Target, a bacterial DUF7660 domain-containing protein: MREPHELLKEVTDEESFLLFVKSLIADREPHEGKVADGADSTDGWASNSISGFLKGAVAWAEDSDFGNCQDPELKENSWKQFAVFLYCGKVYE

Starting nanobody: QLQLVESGGGLVQAGGSMRLSCAASRNIANALVGWHRQAPGKQRELVAKILPKRTNYADSVKGRFTISRDNTKNTVYLQMNSLKVEDTAVYYCAAFDLVDGDDYWGQGTQVTVSS

Modelled complex:
Amino acid sequence: MREPHELLKEVTDEESFLLFVKSLIADREPHEGKVADGADSTDGWASNSISGFLKGAVAWAEDSDFGNCQDPELKENSWKQFAVFLYCGKVYE
Amino acid sequence: QLQLVESGGGLVQAGGSMRLSCAASRNIANALVGWHRQAPGKQRELVAKILPKRTNYADSVKGRFTISRDNTKNTVYLQMNSLKVEDTAVYYCAAFDLVDGDDYWGQGTQVTVSS
Repeated sequence: MREPHELLKEVTDEESFLLFVKSLIADREPHEGKVADGADSTDGWASNSISGFLKGAVAWAEDSDFGNCQDPELKENSWKQFAVFLYCGKVYE
Repeated sequence: QLQLVESGGGLVQAGGSMRLSCAASRNIANALVGWHRQAPGKQRELVAKILPKRTNYADSVKGRFTISRDNTKNTVYLQMNSLKVEDTAVYYCAAFDLVDGDDYWGQGTQVTVSS
């Protein structure tokens, strides 16, 4: 499975969006149920909880004007915008 | 392609200060940029991040570290004050550029805090 960040840049429609989300699932599944030495064993995943994931996505959206401060044209591709939202649930701390 | 080069690391005594630089090969004014660190035997962790209008810090460094950006130099800084031995790590700069959809990582710079 290609890495989520690679598929993210190709998201333009429902099909490419679902492919991206499937890559997030595949990226997450090996880390489910594991406990890290110290705090967190899941490489690249900011949180181990569903609420933590959603909080990360919301924090990014609020901090970035839903990505518009990073790319003013992002709102013209809602599939990409929501894909970035989900990706930030993984990476945005 | 975006190249990131960290610099500024070295040896410092506990209680001291150090500034790390992350020089980018092109404009990163709109990128999400983070400083991460990896101590021996530990997982890599985010230390600080910056967006155009926001900064955020790990609890372990709040009040001691400051992330900042100079867009005229395409450079992001990490000012580290009141350093502790547990801050010893390789520090990495990472950028997520929304236009490219890519994550970019530097090679890292070693910071060693001696007692």

The site on the target combined helical residues, including L8, K9, D63, C69, Q70, V84 and Y87, with the loop residues D71, Y92 and E93. The nanobody reached it through all three CDRs and a little framework. Numbering is sequential along each chain, not by an antibody scheme. All structures, and all judgments of stronger, weaker or unchanged binding, were computed rather than measured.

## N30Y

The replacement N30Y in CDR1 ranked lower than the starting design, which was the template (the best design so far). N30 had rested against target Q70 and made a backbone hydrogen bond to it. The mutant could not be placed reliably, so crowding by the larger ring was only a possible cause.

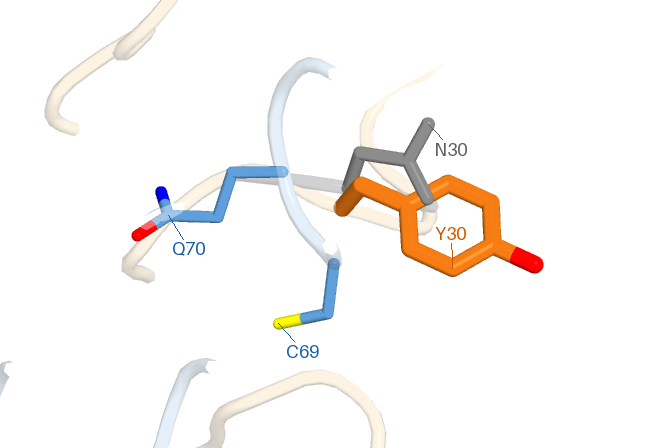
N30Y overlaid on the earlier pose near target C69 and Q70, with the old side chain gray, the new one orange and target residues blue. The close-ups each come from a single predicted structure, whose polar contacts are dashed; the description keeps to bonds found in a majority of the models.

## F96M

In CDR3, F96M was predicted to diminish binding. The phenyl ring had packed against target L8 and Y87, and with methionine no convincing complex emerged. A flexible chain, although still hydrophobic, was probably a poor substitute for a flat aromatic face.

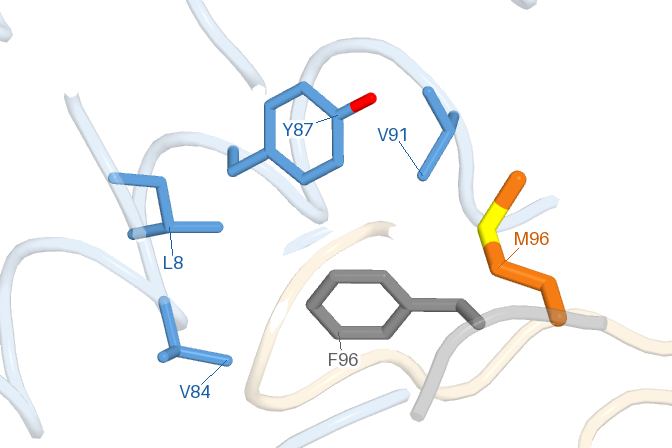
F96M with target L8, V84, Y87 and V91.

## D103E

D103E, also in CDR3, was inferior by the score. The aspartate had hydrogen-bonded to target Y87, whereas the mutant's pose was uncertain. Since the charge was unchanged, the extra methylene may have carried the carboxylate past its partner.

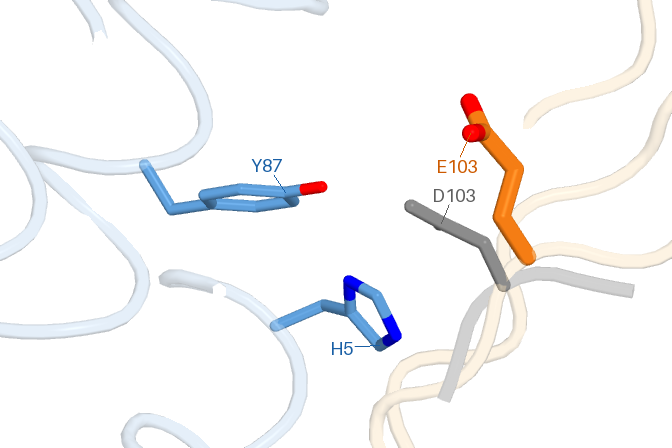
D103E with target H5 and Y87.

## L51H

The CDR2 mutant L51H ranked about level with the template and was not kept. Leucine had touched target D63, Q70 and Y92; histidine, in a shifted pose, retained only Y92. Binder L32, P52 and F96 gained contacts with target V91, Y92 and H5, respectively, while binder L46 and K49 lost contacts at the Y92–E93 end of the target. The gains and losses apparently balanced.

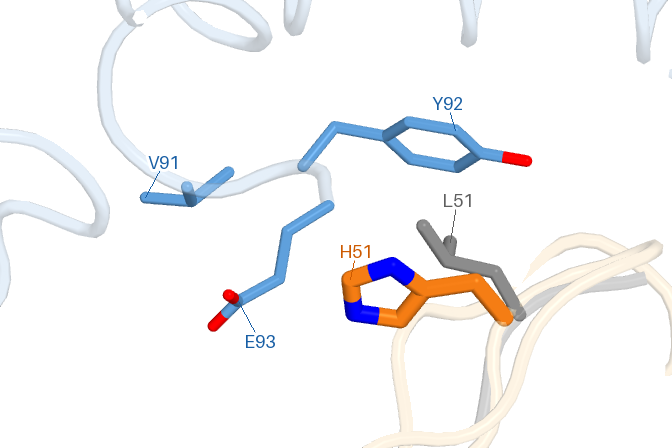
L51H with target V91, Y92 and E93, the old binder overlaid on the new pose.

## G101T

G101T in CDR3 ranked higher and became the template. Glycine had only grazed target H5 and K9, but threonine hydrogen-bonded to the H5 backbone and packed against L8 and K9. Its hydroxyl and methyl groups plausibly suited this partly polar, partly hydrophobic helix surface.

Elsewhere, binder K49 gained a salt bridge to target D63, F96 gained a backbone hydrogen bond to target Q70, and L51 traded target Y92 for S64. Binder D102 lost its salt bridge to target K9.

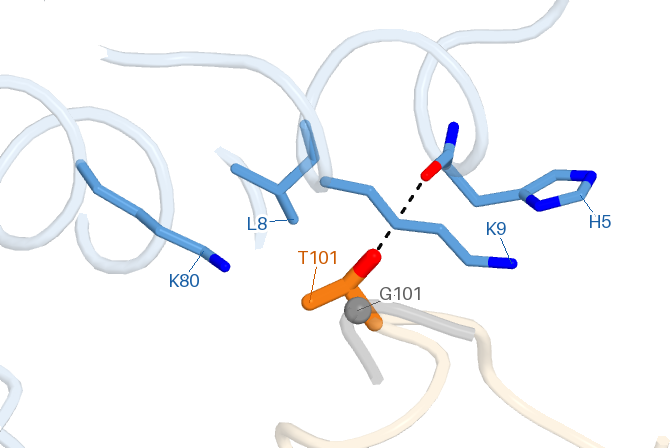
G101T with target H5, L8, K9 and K80.

## K49I

The CDR2 replacement K49I was predicted to diminish binding sharply. Besides pairing with target D63, the lysine had lain against Y92 and hydrogen-bonded to both Y92 and the E93 backbone. Isoleucine lacked the reach, charge and donor group for this, which may explain why no dependable pose was found.

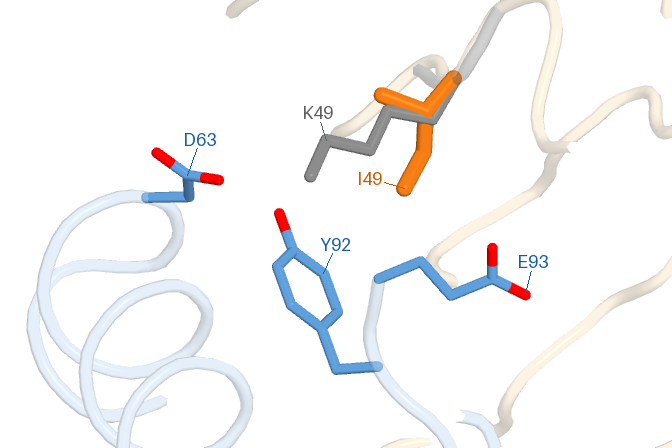
K49I overlaid on the earlier pose, with target D63, Y92 and E93.

## V99P

V99P in CDR3 was superior by the score and was carried forward. Valine had only brushed target K9 in the template, and proline did little more at D71 and K80. Binder D102 regained its salt bridge to target K9 but stopped packing against H5; binder N30 lost its hydrogen bond to target Q70, and F96 a contact with target C88. The benefit may have been indirect, with proline restricting the loop to a useful shape.

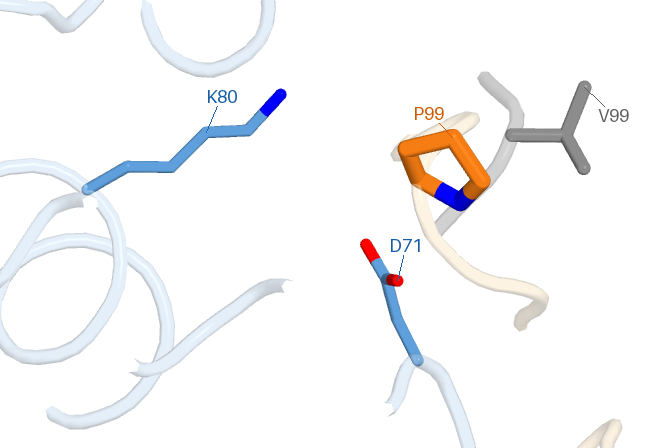
V99P with target D71 and K80.

## P52I

P52I in CDR2 ranked far lower than the new template. Proline had sat against target C69, and the isoleucine mutant had no trustworthy placement. Either the branched bulk or the loss of proline's backbone constraint could have been responsible.

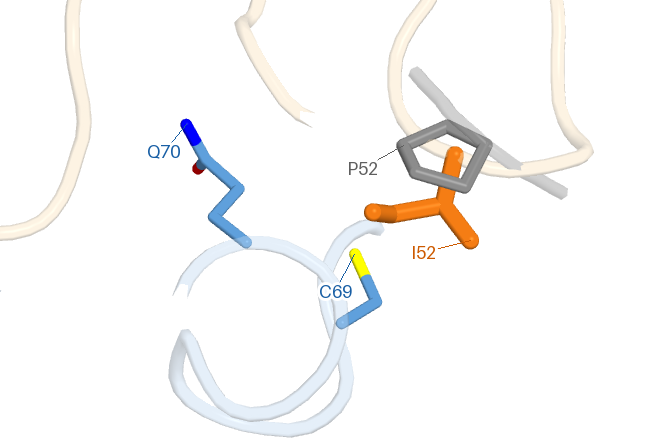
P52I overlaid on the earlier pose, with target C69 and Q70.

## P52N

A polar replacement at the same position, P52N, ranked lower. Asparagine still packed against target C69, so that contact alone did not explain the preference. Proline's influence on the shape of CDR2 seemed a likelier reason.

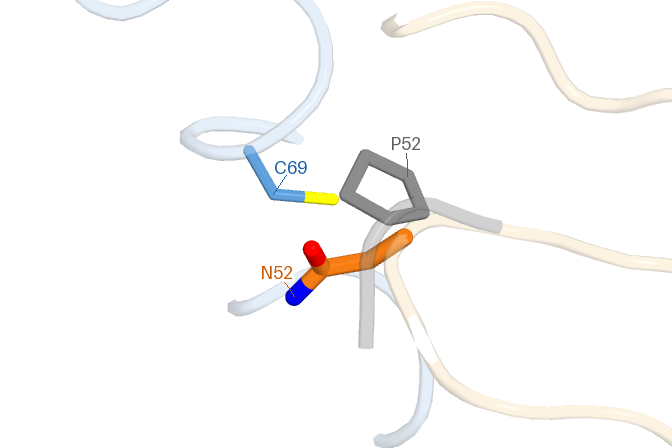
P52N with target C69.

## R54S

R54S in CDR2 was predicted to boost binding and entered the template. Arginine had packed against target D63 and formed a salt bridge with it, whereas serine scarcely reached it. Meanwhile, binder D103 gained packing against target Y87. An exposed salt bridge can return little for the cost of desolvating and ordering a long side chain, which may have been the case here.

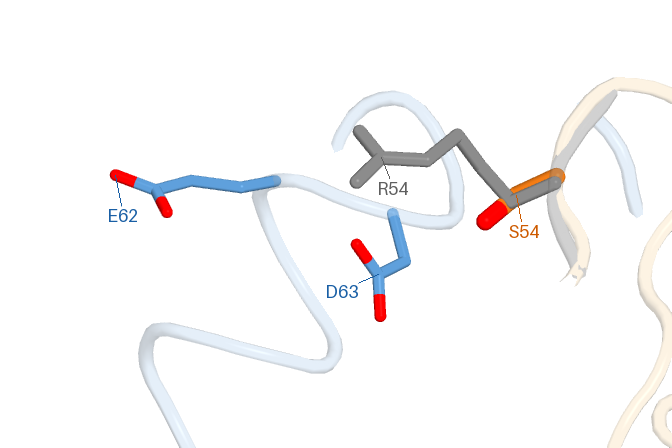
R54S with target E62 and D63.

## P52A

On this template, P52A was far inferior by the score. Proline had again touched target C69, and the alanine mutant could not be positioned with confidence. With small, polar and bulky replacements all disfavored, the proline ring itself probably mattered more than size.

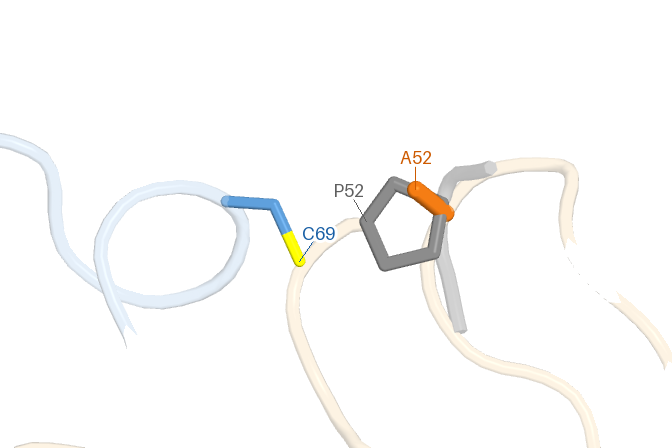
P52A with target C69.

## L32H

The CDR1 mutant L32H ranked much lower. Histidine lay against target Y92 just as leucine had, and binder T101 even picked up packing against target K9. The contacts did not explain the drop, though partly burying a more polar side chain may have been costly.

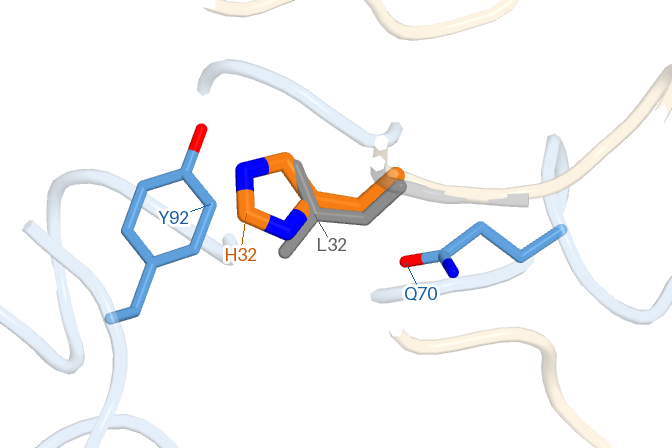
L32H with target Q70 and Y92.

## A31D

Next door, A31D was predicted to diminish binding greatly. Both side chains only skimmed target Q70, and the differences appeared in CDR3. Binder T101 and D102 lost their hydrogen bonds to target H5, and D103 its packing against target Y87, while P99 gained a backbone hydrogen bond to target K80. The added charge may have disturbed how the loops sat together.

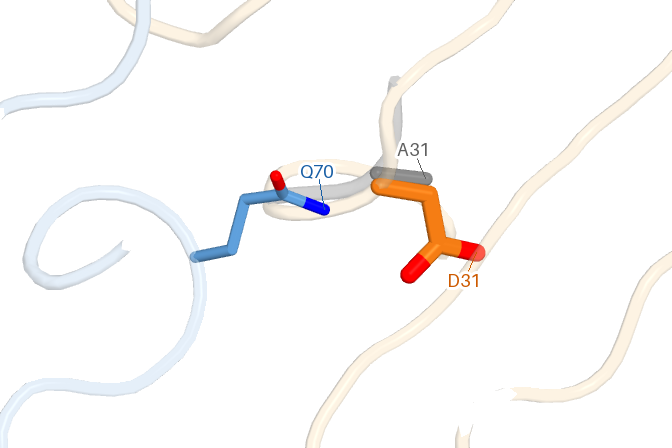
A31D with target Q70.

## F96I

F96I in CDR3 ranked far below the template. Phenylalanine had packed against target V84 and Y87 and made a backbone hydrogen bond to Q70; isoleucine held no consistent contact. Binder P99, D102 and D103 also lost interactions with target D71, H5 and Y87, respectively. Together with F96M, this suggested that hydrophobicity was not enough and that the ring helped seat the loop.

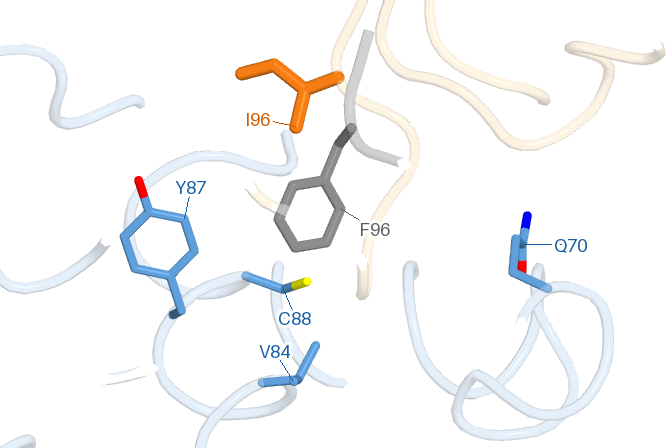
F96I with target Q70, V84, Y87 and C88.

## N30Y revisited

Tried on the current template, N30Y was far inferior by the score. Tyrosine kept asparagine's packing against target Q70, but binder P99 lost its packing against target D71. That small change hardly accounted for so large a drop, although both backgrounds disfavored tyrosine.

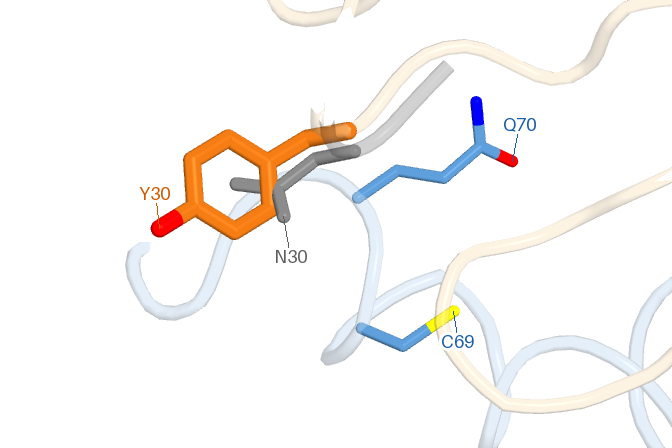
N30Y with target C69 and Q70.

## D102N

The CDR3 replacement D102N ranked lower. Asparagine preserved the hydrogen bond to target H5 but gave up the salt bridge to K9, and new packing of binder T101 against that lysine did not compensate. Because the two side chains are nearly the same shape, the charge was probably what counted.

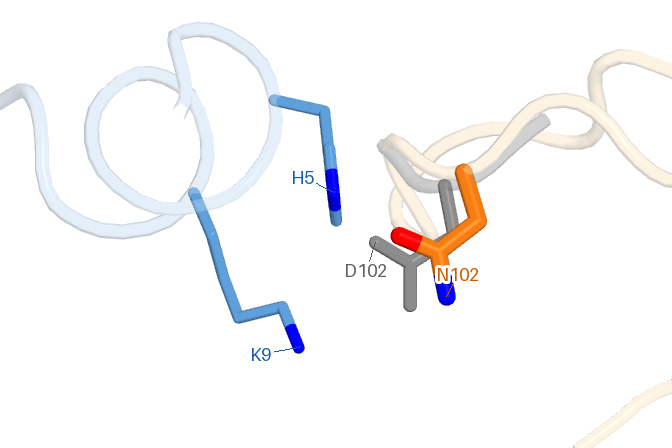
D102N with target H5 and K9.

## The resulting design and the target's preferences

The best design carried G101T, V99P and R54S, and ranked far higher than the start. Its confidently modelled interface also included framework contacts from Q43 to target A39 and from L46 to target E93.

Final nanobody: QLQLVESGGGLVQAGGSMRLSCAASRNIANALVGWHRQAPGKQRELVAKILPKSTNYADSVKGRFTISRDNTKNTVYLQMNSLKVEDTAVYYCAAFDLPDTDDYWGQGTQVTVSS

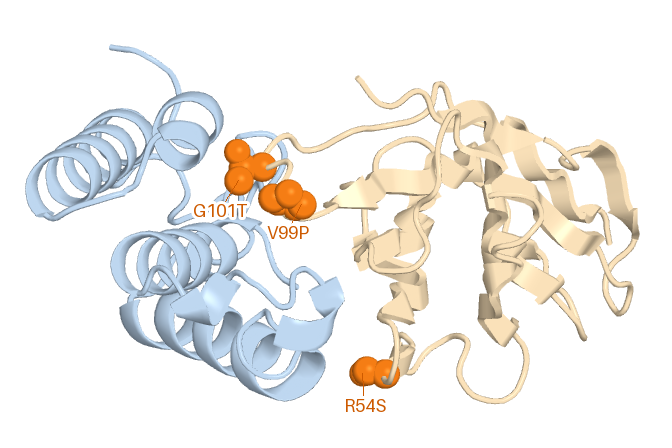
The whole final complex, with the target pale blue, the binder pale orange and the side chains that differ from the start as orange spheres.

In CDR3, the predictions favored an aromatic F96 against target V84 and Y87, proline at 99, and threonine at 101 to meet the target's H5 backbone and L8. They also favored two short acids, D102 for target K9 and H5, and D103 for target Y87. Binder L98 lay against target Q70 and V84 but was never varied.

In CDR2, they favored the long, hydrogen-bonding K49 at target Y92 and E93, proline at 52 beside target C69, and serine over arginine at 54. Position 51 accepted histidine as well as leucine, with a shift in pose. In CDR1, they preferred the compact, neutral N30 and A31 near target Q70 and the nonpolar L32 against target Y92.

The changes to avoid, by these predictions, were a bulky ring at binder position 30, an acid at 31, a polar ring at 32, a short hydrophobe at 49, and loss of the rings at 52 or 96. Neutralizing D102 and lengthening D103 were also disfavored, conservative as those replacements looked.